# Redesigning an antibody Fv against a DUF211 domain-containing protein

The starting design was a 223-residue antibody Fv that sat across a helix and neighbouring strands of its target, a DUF211 domain-containing protein.

Target sequence: MVNQLIHIKRMVIDALKPRETTILDLSKALCLIKGVDEVETTVTEVDVKTETIKLIIKGRDINYEDIVKIMQENSAVIRSVDEINVSKASEETDSLE

Starting design: VH: QVQLQESGPGLVKPSETLSLTCTVSGFSLSSHHLHWVRQAPGKGLEWLGVIFAGGGALYNTPFTSRLTISVDTSKNQFSLKLSSVTAADTAVYYCARFDVFDDNHWGQGTLVTVSS VL: EIVLTQSPDFQSVTPKEKVTITCRASQSVFSFLHWYQQKPDQSPKLLIKHASELESGIPSRFSGSGSGTDFTLTINSLEAEDAATYYCQQGPLVPYTFGQGTKLEIK

Co-folded model of the target and the binder:
Amino acid sequence: MVNQLIHIKRMVIDALKPRETTILDLSKALCLIKGVDEVETTVTEVDVKTETIKLIIKGRDINYEDIVKIMQENSAVIRSVDEINVSKASEETDSLE
Amino acid sequence: QVQLQESGPGLVKPSETLSLTCTVSGFSLSSHHLHWVRQAPGKGLEWLGVIFAGGGALYNTPFTSRLTISVDTSKNQFSLKLSSVTAADTAVYYCARFDVFDDNHWGQGTLVTVSS
Amino acid sequence: EIVLTQSPDFQSVTPKEKVTITCRASQSVFSFLHWYQQKPDQSPKLLIKHASELESGIPSRFSGSGSGTDFTLTINSLEAEDAATYYCQQGPLVPYTFGQGTKLEIK
Repeated sequence: MVNQLIHIKRMVIDALKPRETTILDLSKALCLIKGVDEVETTVTEVDVKTETIKLIIKGRDINYEDIVKIMQENSAVIRSVDEINVSKASEETDSLE
Repeated sequence: QVQLQESGPGLVKPSETLSLTCTVSGFSLSSHHLHWVRQAPGKGLEWLGVIFAGGGALYNTPFTSRLTISVDTSKNQFSLKLSSVTAADTAVYYCARFDVFDDNHWGQGTLVTVSS
Repeated sequence: EIVLTQSPDFQSVTPKEKVTITCRASQSVFSFLHWYQQKPDQSPKLLIKHASELESGIPSRFSGSGSGTDFTLTINSLEAEDAATYYCQQGPLVPYTFGQGTKLEIK
């Protein structure tokens, strides 16, 4: 039996940003995306003009296209999606057990 | 209407700096990311780098030590400088605006030959 | 870096036949795979964006399909003017990469 919806709950992204873009501004912008609950951003390498970052994005229903859009608007680019966690979801049902 | 046009010398001597300019119209340089792509004769397309709307640039790994992309908003231009050129840098050079959620726009391309 | 591998490298085709070109990505690009046509001495021309969205002004005989890692460009009834080199391209994941190209010639 298959649920109607598969939701992305967590993504790990390897990305590049110019040094001028702060991880604070980028992380805030990503966290404001509907369906995103948490963003953890780590600078893993610093070069003359760029920084390599690792993004861990968690949420209830993450839309990858929205992440790509916000990344581009904030001068960050994706190199790879290294991990993805998905789960089945049904309509908003609440049961005591 | 969006237009991009490459200009610069068609011939560059080995070891010198290749310098190209892309003049844009129909959009603001400060609102879009701008790219350089090249194609050696008879070969495929090779992405060189991007300059971001907010400033800063990213270069393809083989070019990080030789390539500079810059912008002059007062002239509606962005530029490519590639230092220490060799015959392997002979190519048609394109400037482009790639919009992931919108149309892509390419210049006509300009051939640069590296020869003594 | 995402490697795009096209198949075939070259195909000689008869007008009115169906042509299929494939592109395989070394890792998922979701739907961010685009197809270009390039004729000699011209800049690349966008045909299909986001795997399946036909660009304005492109004849409906062109179509695209796929997601993730496996993508297909189809020309349902080849016209003589479709002789060209075709490239798949992924972006916005950097570096932007292109497939090696598929050259179509008319028999």

All structures and binding changes here were computational predictions, not experimental observations. Numbering runs sequentially along each chain.

Heavy-chain H33, V100 and F101 and light-chain F32 and P92 met the target's helical surface from Y64 to Q72. Light-chain V94 formed a backbone-to-backbone hydrogen bond with target strand residue I78, while heavy-chain F52 and L58 covered a patch comprising target L16, P18, T50 and V77. Each variant was compared with the template, the best design so far.

## Light-chain P92->A

Light-chain P92, in CDR-L3, rested against target V68. Replacing it with alanine gave a variant that ranked better and became the template. A92 only brushed target Y64 and I78, and contacts were lost between heavy-chain F101 and target E65 and between light-chain F30 and target I84. The contacts did not explain the gain, although removing proline's ring may have relaxed the loop.

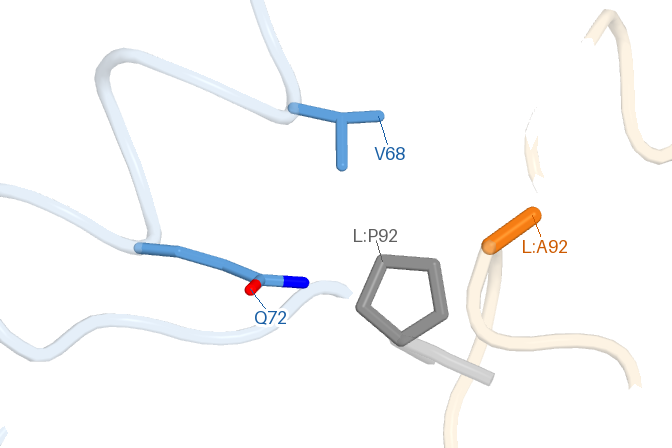
Light-chain P92->A beside target V68 and Q72, with the old side chain gray, the new one orange and target residues blue. Dashes in these pictures mark polar contacts in a single prediction; the text goes by what most predictions agree on, which may be fewer bonds.

## Heavy-chain F101->D and light-chain S31->Y

Heavy-chain F101 lay against target K69, and light-chain S31 grazed target E65. With aspartate and tyrosine in their places, the variant ranked far worse and had no reliably modelled pose. A carboxylate near the helix's glutamates or crowding by tyrosine could have been responsible.

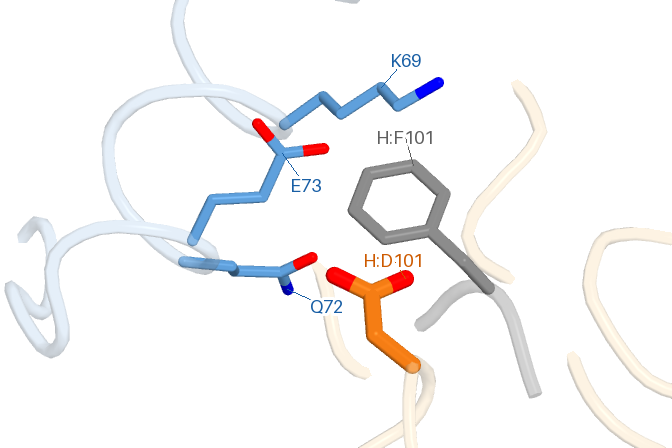
Heavy-chain F101->D with target K69, Q72 and E73.

## Light-chain V94->E

Besides its backbone bond to target I78, light-chain V94 contacted target V77 and R79. Glutamate here ranked far worse, and the Fv could not be placed with confidence. Despite the nearby arginine, the likely cost was burying a charge where valine had provided nonpolar packing.

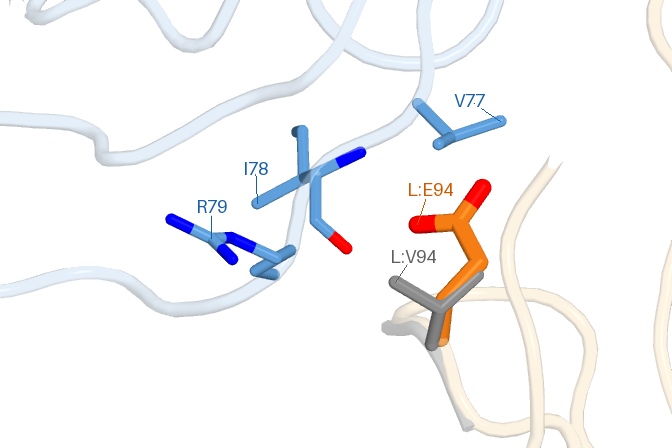
Light-chain V94->E overlaid on the template's pose, with target V77, I78 and R79.

## Light-chain Y96->D

Light-chain Y96 made only glancing contact with target Q72 and V77. The aspartate variant ranked far worse, with no dependable binding geometry. Such slight contacts did not account for the loss; the ring may instead have supported the binding loops where the two antibody chains met.

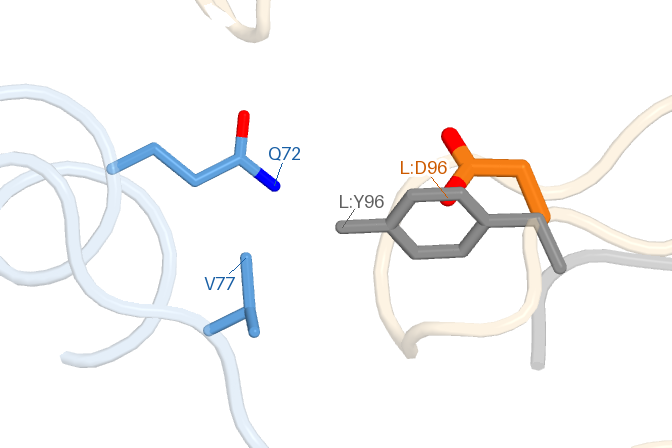
Light-chain Y96->D overlaid on the template's pose, with target Q72 and V77.

## Heavy-chain H33->N and V100->T

In the template, heavy-chain H33 hydrogen-bonded to the backbone of target Q72 and leaned on S75, while heavy-chain V100 skimmed Q72. The double mutation ranked better and was carried forward.

N33 kept the hydrogen bond, and T100 still made little contact. Elsewhere, heavy-chain F52, L58 and F101 gained packing against target A76, T50 and E65, respectively. The small polar pair perhaps let its neighbours settle closer, but neither mutation could be credited alone.

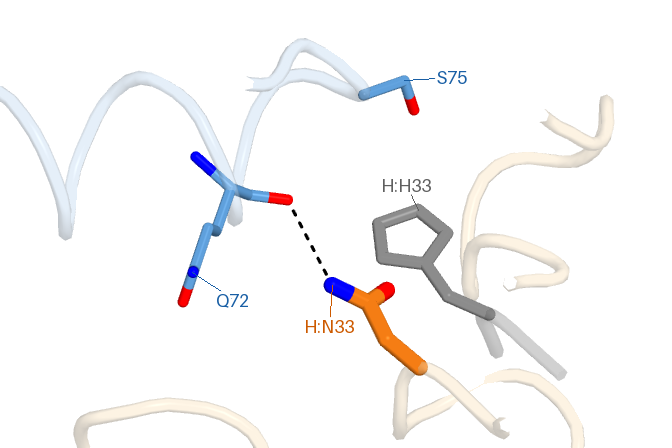
Heavy-chain H33->N with target Q72 and S75.

## Heavy-chain L58->D

Heavy-chain L58 spanned target L16, K17, P18, T50 and V77. Changing it to aspartate made the design rank far worse. D58 retained only the L16 contact, heavy-chain N33 lost its bond to target Q72, and heavy-chain Y59 and T64 let go of target K49. Although heavy-chain F52 picked up target L16 and T50, a short, charged side chain apparently could not replace leucine on this largely nonpolar patch.

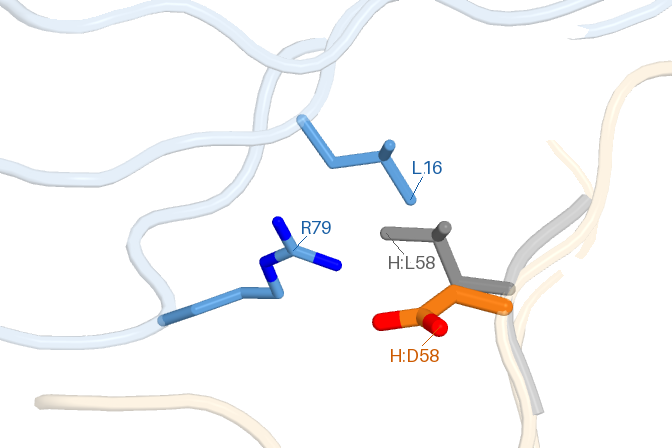
Heavy-chain L58->D with target L16 and R79, the template overlaid on the variant's pose.

## Heavy-chain F52->S and G55->Q

Heavy-chain F52 covered target P18, S75, A76 and V77, while heavy-chain G55 just reached P18 and S75. This variant ranked far worse, and its placement was uncertain. Serine probably gave up hydrophobic packing, though glutamine might also have strained a turn suited to glycine.

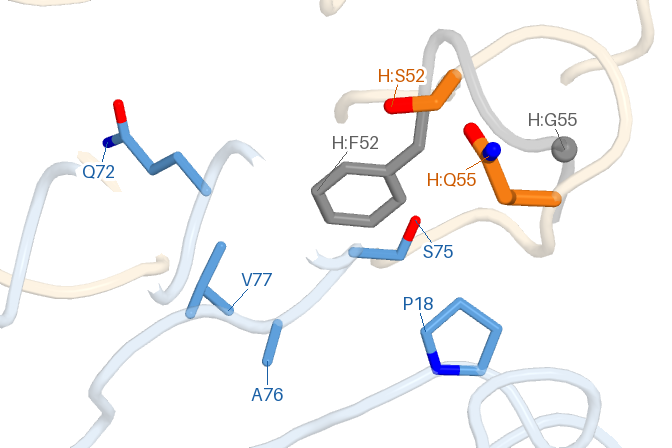
Heavy-chain F52->S and G55->Q overlaid on the template's pose, with target P18, Q72, S75, A76 and V77.

## Light-chain F32->V

The ring of light-chain F32 sat on target Y64, E65 and V68. Valine ranked better and entered the template.

V32 touched the same residues, but the pose shifted. Heavy-chain N33 moved its hydrogen bond from the backbone of target Q72 to that of S75, heavy-chain F52 exchanged target A76 for L16, and heavy-chain L58 left target K17. A smaller hydrophobic group plausibly allowed the whole Fv to seat more comfortably.

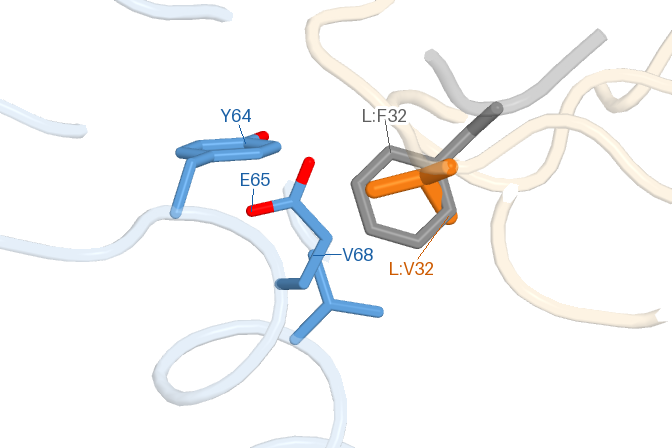
Light-chain F32->V with target Y64, E65 and V68.

## Heavy-chain N33->T and light-chain L93->W

Heavy-chain N33 was bonded to the backbone of target S75, and light-chain L93 lay along target I78 and S80. Together, threonine and tryptophan ranked far worse, yielding no trustworthy pose. Threonine may have been too short to keep the bond, or tryptophan too large to fit beside the strand.

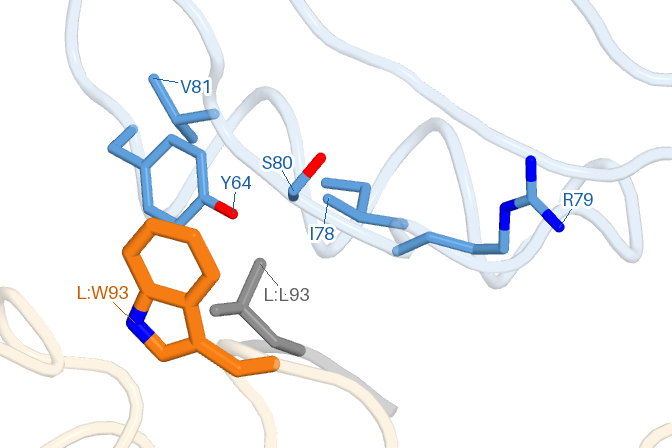
Light-chain L93->W with target Y64, I78, R79, S80 and V81.

## Heavy-chain D99->S and light-chain V32->Y

Heavy-chain D99 scarcely reached target Q72, whereas light-chain V32 fitted against target Y64, E65 and V68. The variant carrying both mutations ranked far worse.

S99 had no persistent target contact. Y32 gained a hydrogen bond to the backbone of target E65 but lost Y64, and heavy-chain N33 switched back from target S75 to Q72. Restoring a ring seemed to reverse the earlier reseating, though losing the aspartate could also have mattered.

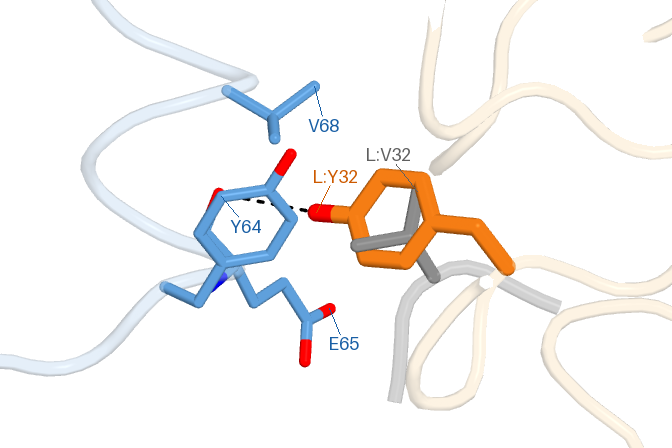
Light-chain V32->Y with target Y64, E65 and V68.

## Heavy-chain F101->H

By this stage, heavy-chain F101 only brushed target E73. Histidine ranked about the same, so the template kept phenylalanine. H101 contacted target K69, which also formed a salt bridge with light-chain E53. Either ring appeared acceptable, and the added contacts brought no clear advantage.

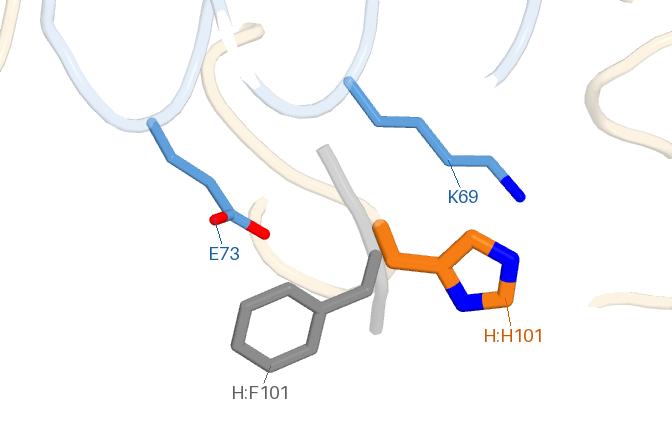
Heavy-chain F101->H with target K69 and E73.

## Heavy-chain F98->L and light-chain L93->V

Heavy-chain F98 had no lasting contact with the target, while light-chain L93 touched target I78 and S80. Shrinking both produced a better-ranked variant, which became the template.

L98 grazed target Q72, and V93 lay against target R79 and S80. Heavy-chain F101 gained packing with target E73, and light-chain E53 formed a salt bridge with target K69. Reduced bulk may have eased the fit, but the two contributions were not separated.

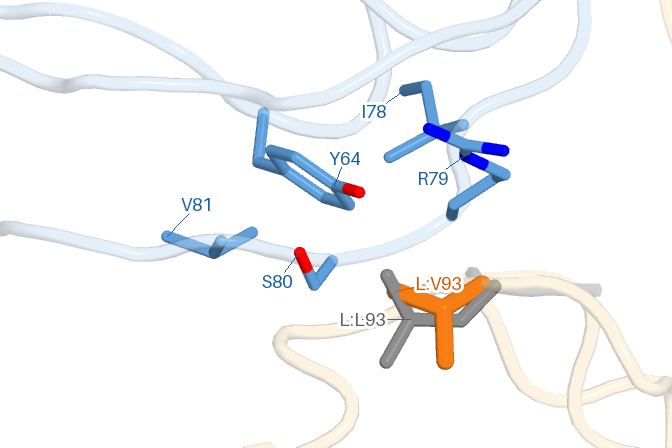
Light-chain L93->V with target Y64, I78, R79, S80 and V81.

## Heavy-chain F52->R and G54->A

Heavy-chain F52 now covered target L16, P18, T50, S75 and V77, and heavy-chain G54 lightly touched target E20 and K49. The pair of mutations ranked far worse, and no convincing complex emerged. Arginine's charge probably suited the nonpolar patch poorly, although alanine could also have distorted the loop.

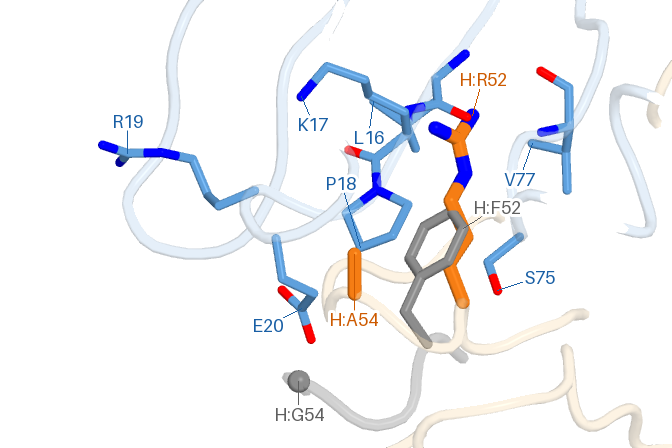
Heavy-chain F52->R and G54->A overlaid on the template's pose, with target residues including L16, P18, E20, S75 and V77.

## Heavy-chain F52->L and T100->V

Heavy-chain F52 occupied that same patch, while heavy-chain T100 hydrogen-bonded to target Q72 through both backbone and side chain. With leucine and valine, the ranking was essentially unchanged, and neither was kept.

L52 contacted target L16, K17, P18 and V77. V100 lost the bonds to Q72, and heavy-chain N33 lost its bond to target S75. Unless opposing effects cancelled, hydrophobic bulk mattered more than aromaticity at position 52, and those hydrogen bonds were dispensable.

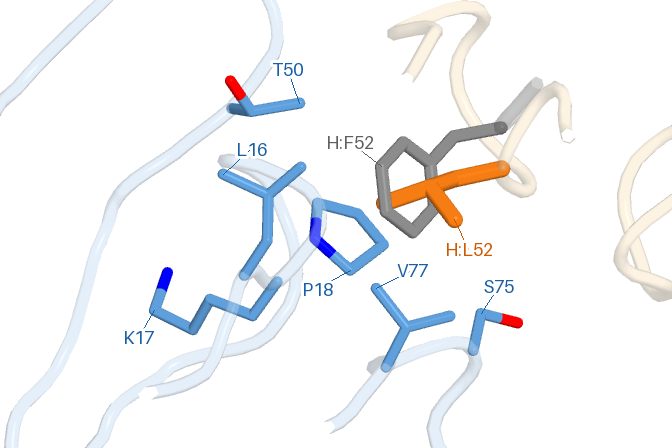
Heavy-chain F52->L with target L16, K17, P18, T50, S75 and V77.

## Light-chain S31->N

Light-chain S31 sat against target E65, hydrogen-bonding through its backbone and its hydroxyl. Asparagine ranked about level with the template and was not adopted. N31 kept the packing and a side-chain bond but not the backbone bond, suggesting that either small polar residue could serve.

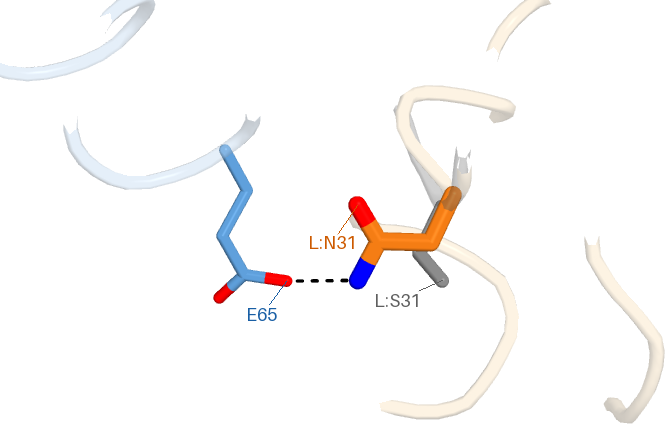
Light-chain S31->N with target E65.

## The final design and what the target favored

The best design combined heavy-chain H33->N, F98->L and V100->T with light-chain F32->V, P92->A and L93->V. It ranked far better than the start, and its interface was predicted with confidence.

Final design: VH: QVQLQESGPGLVKPSETLSLTCTVSGFSLSSHNLHWVRQAPGKGLEWLGVIFAGGGALYNTPFTSRLTISVDTSKNQFSLKLSSVTAADTAVYYCARLDTFDDNHWGQGTLVTVSS VL: EIVLTQSPDFQSVTPKEKVTITCRASQSVFSVLHWYQQKPDQSPKLLIKHASELESGIPSRFSGSGSGTDFTLTINSLEAEDAATYYCQQGAVVPYTFGQGTKLEIK

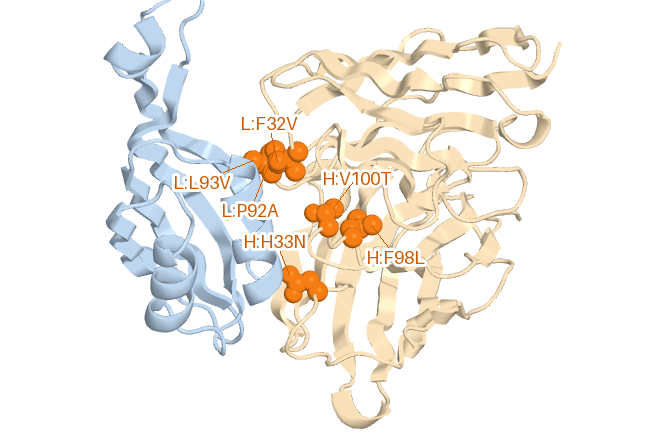
The final complex, with the target pale blue, the binder pale orange and side chains that differ from the start as orange spheres.

The predictions favored hydrophobic side chains at heavy-chain 52 and 58, around target L16, P18 and V77, and valine at light-chain 94, whose backbone paired with target I78. Light-chain F30, never varied, covered a second patch formed by target I8, M11, Y64, V81 and I84. Compact residues were preferred nearby: valine at light-chain 32, alanine at 92 and, jointly with heavy-chain L98, valine at 93.

Along the helix and the adjoining loop, the favored design matched heavy-chain N33 and T100 with target S75 and Q72, and light-chain S31 and E53 with target E65 and K69. Heavy-chain 101 accepted phenylalanine or histidine.

The predictions disfavored acidic replacements at heavy-chain 58 and light-chain 94 and 96. Paired mutations also cautioned, less conclusively, against serine or arginine at heavy-chain 52, aspartate at heavy-chain 101, and large rings at light-chain 31, 32 and 93.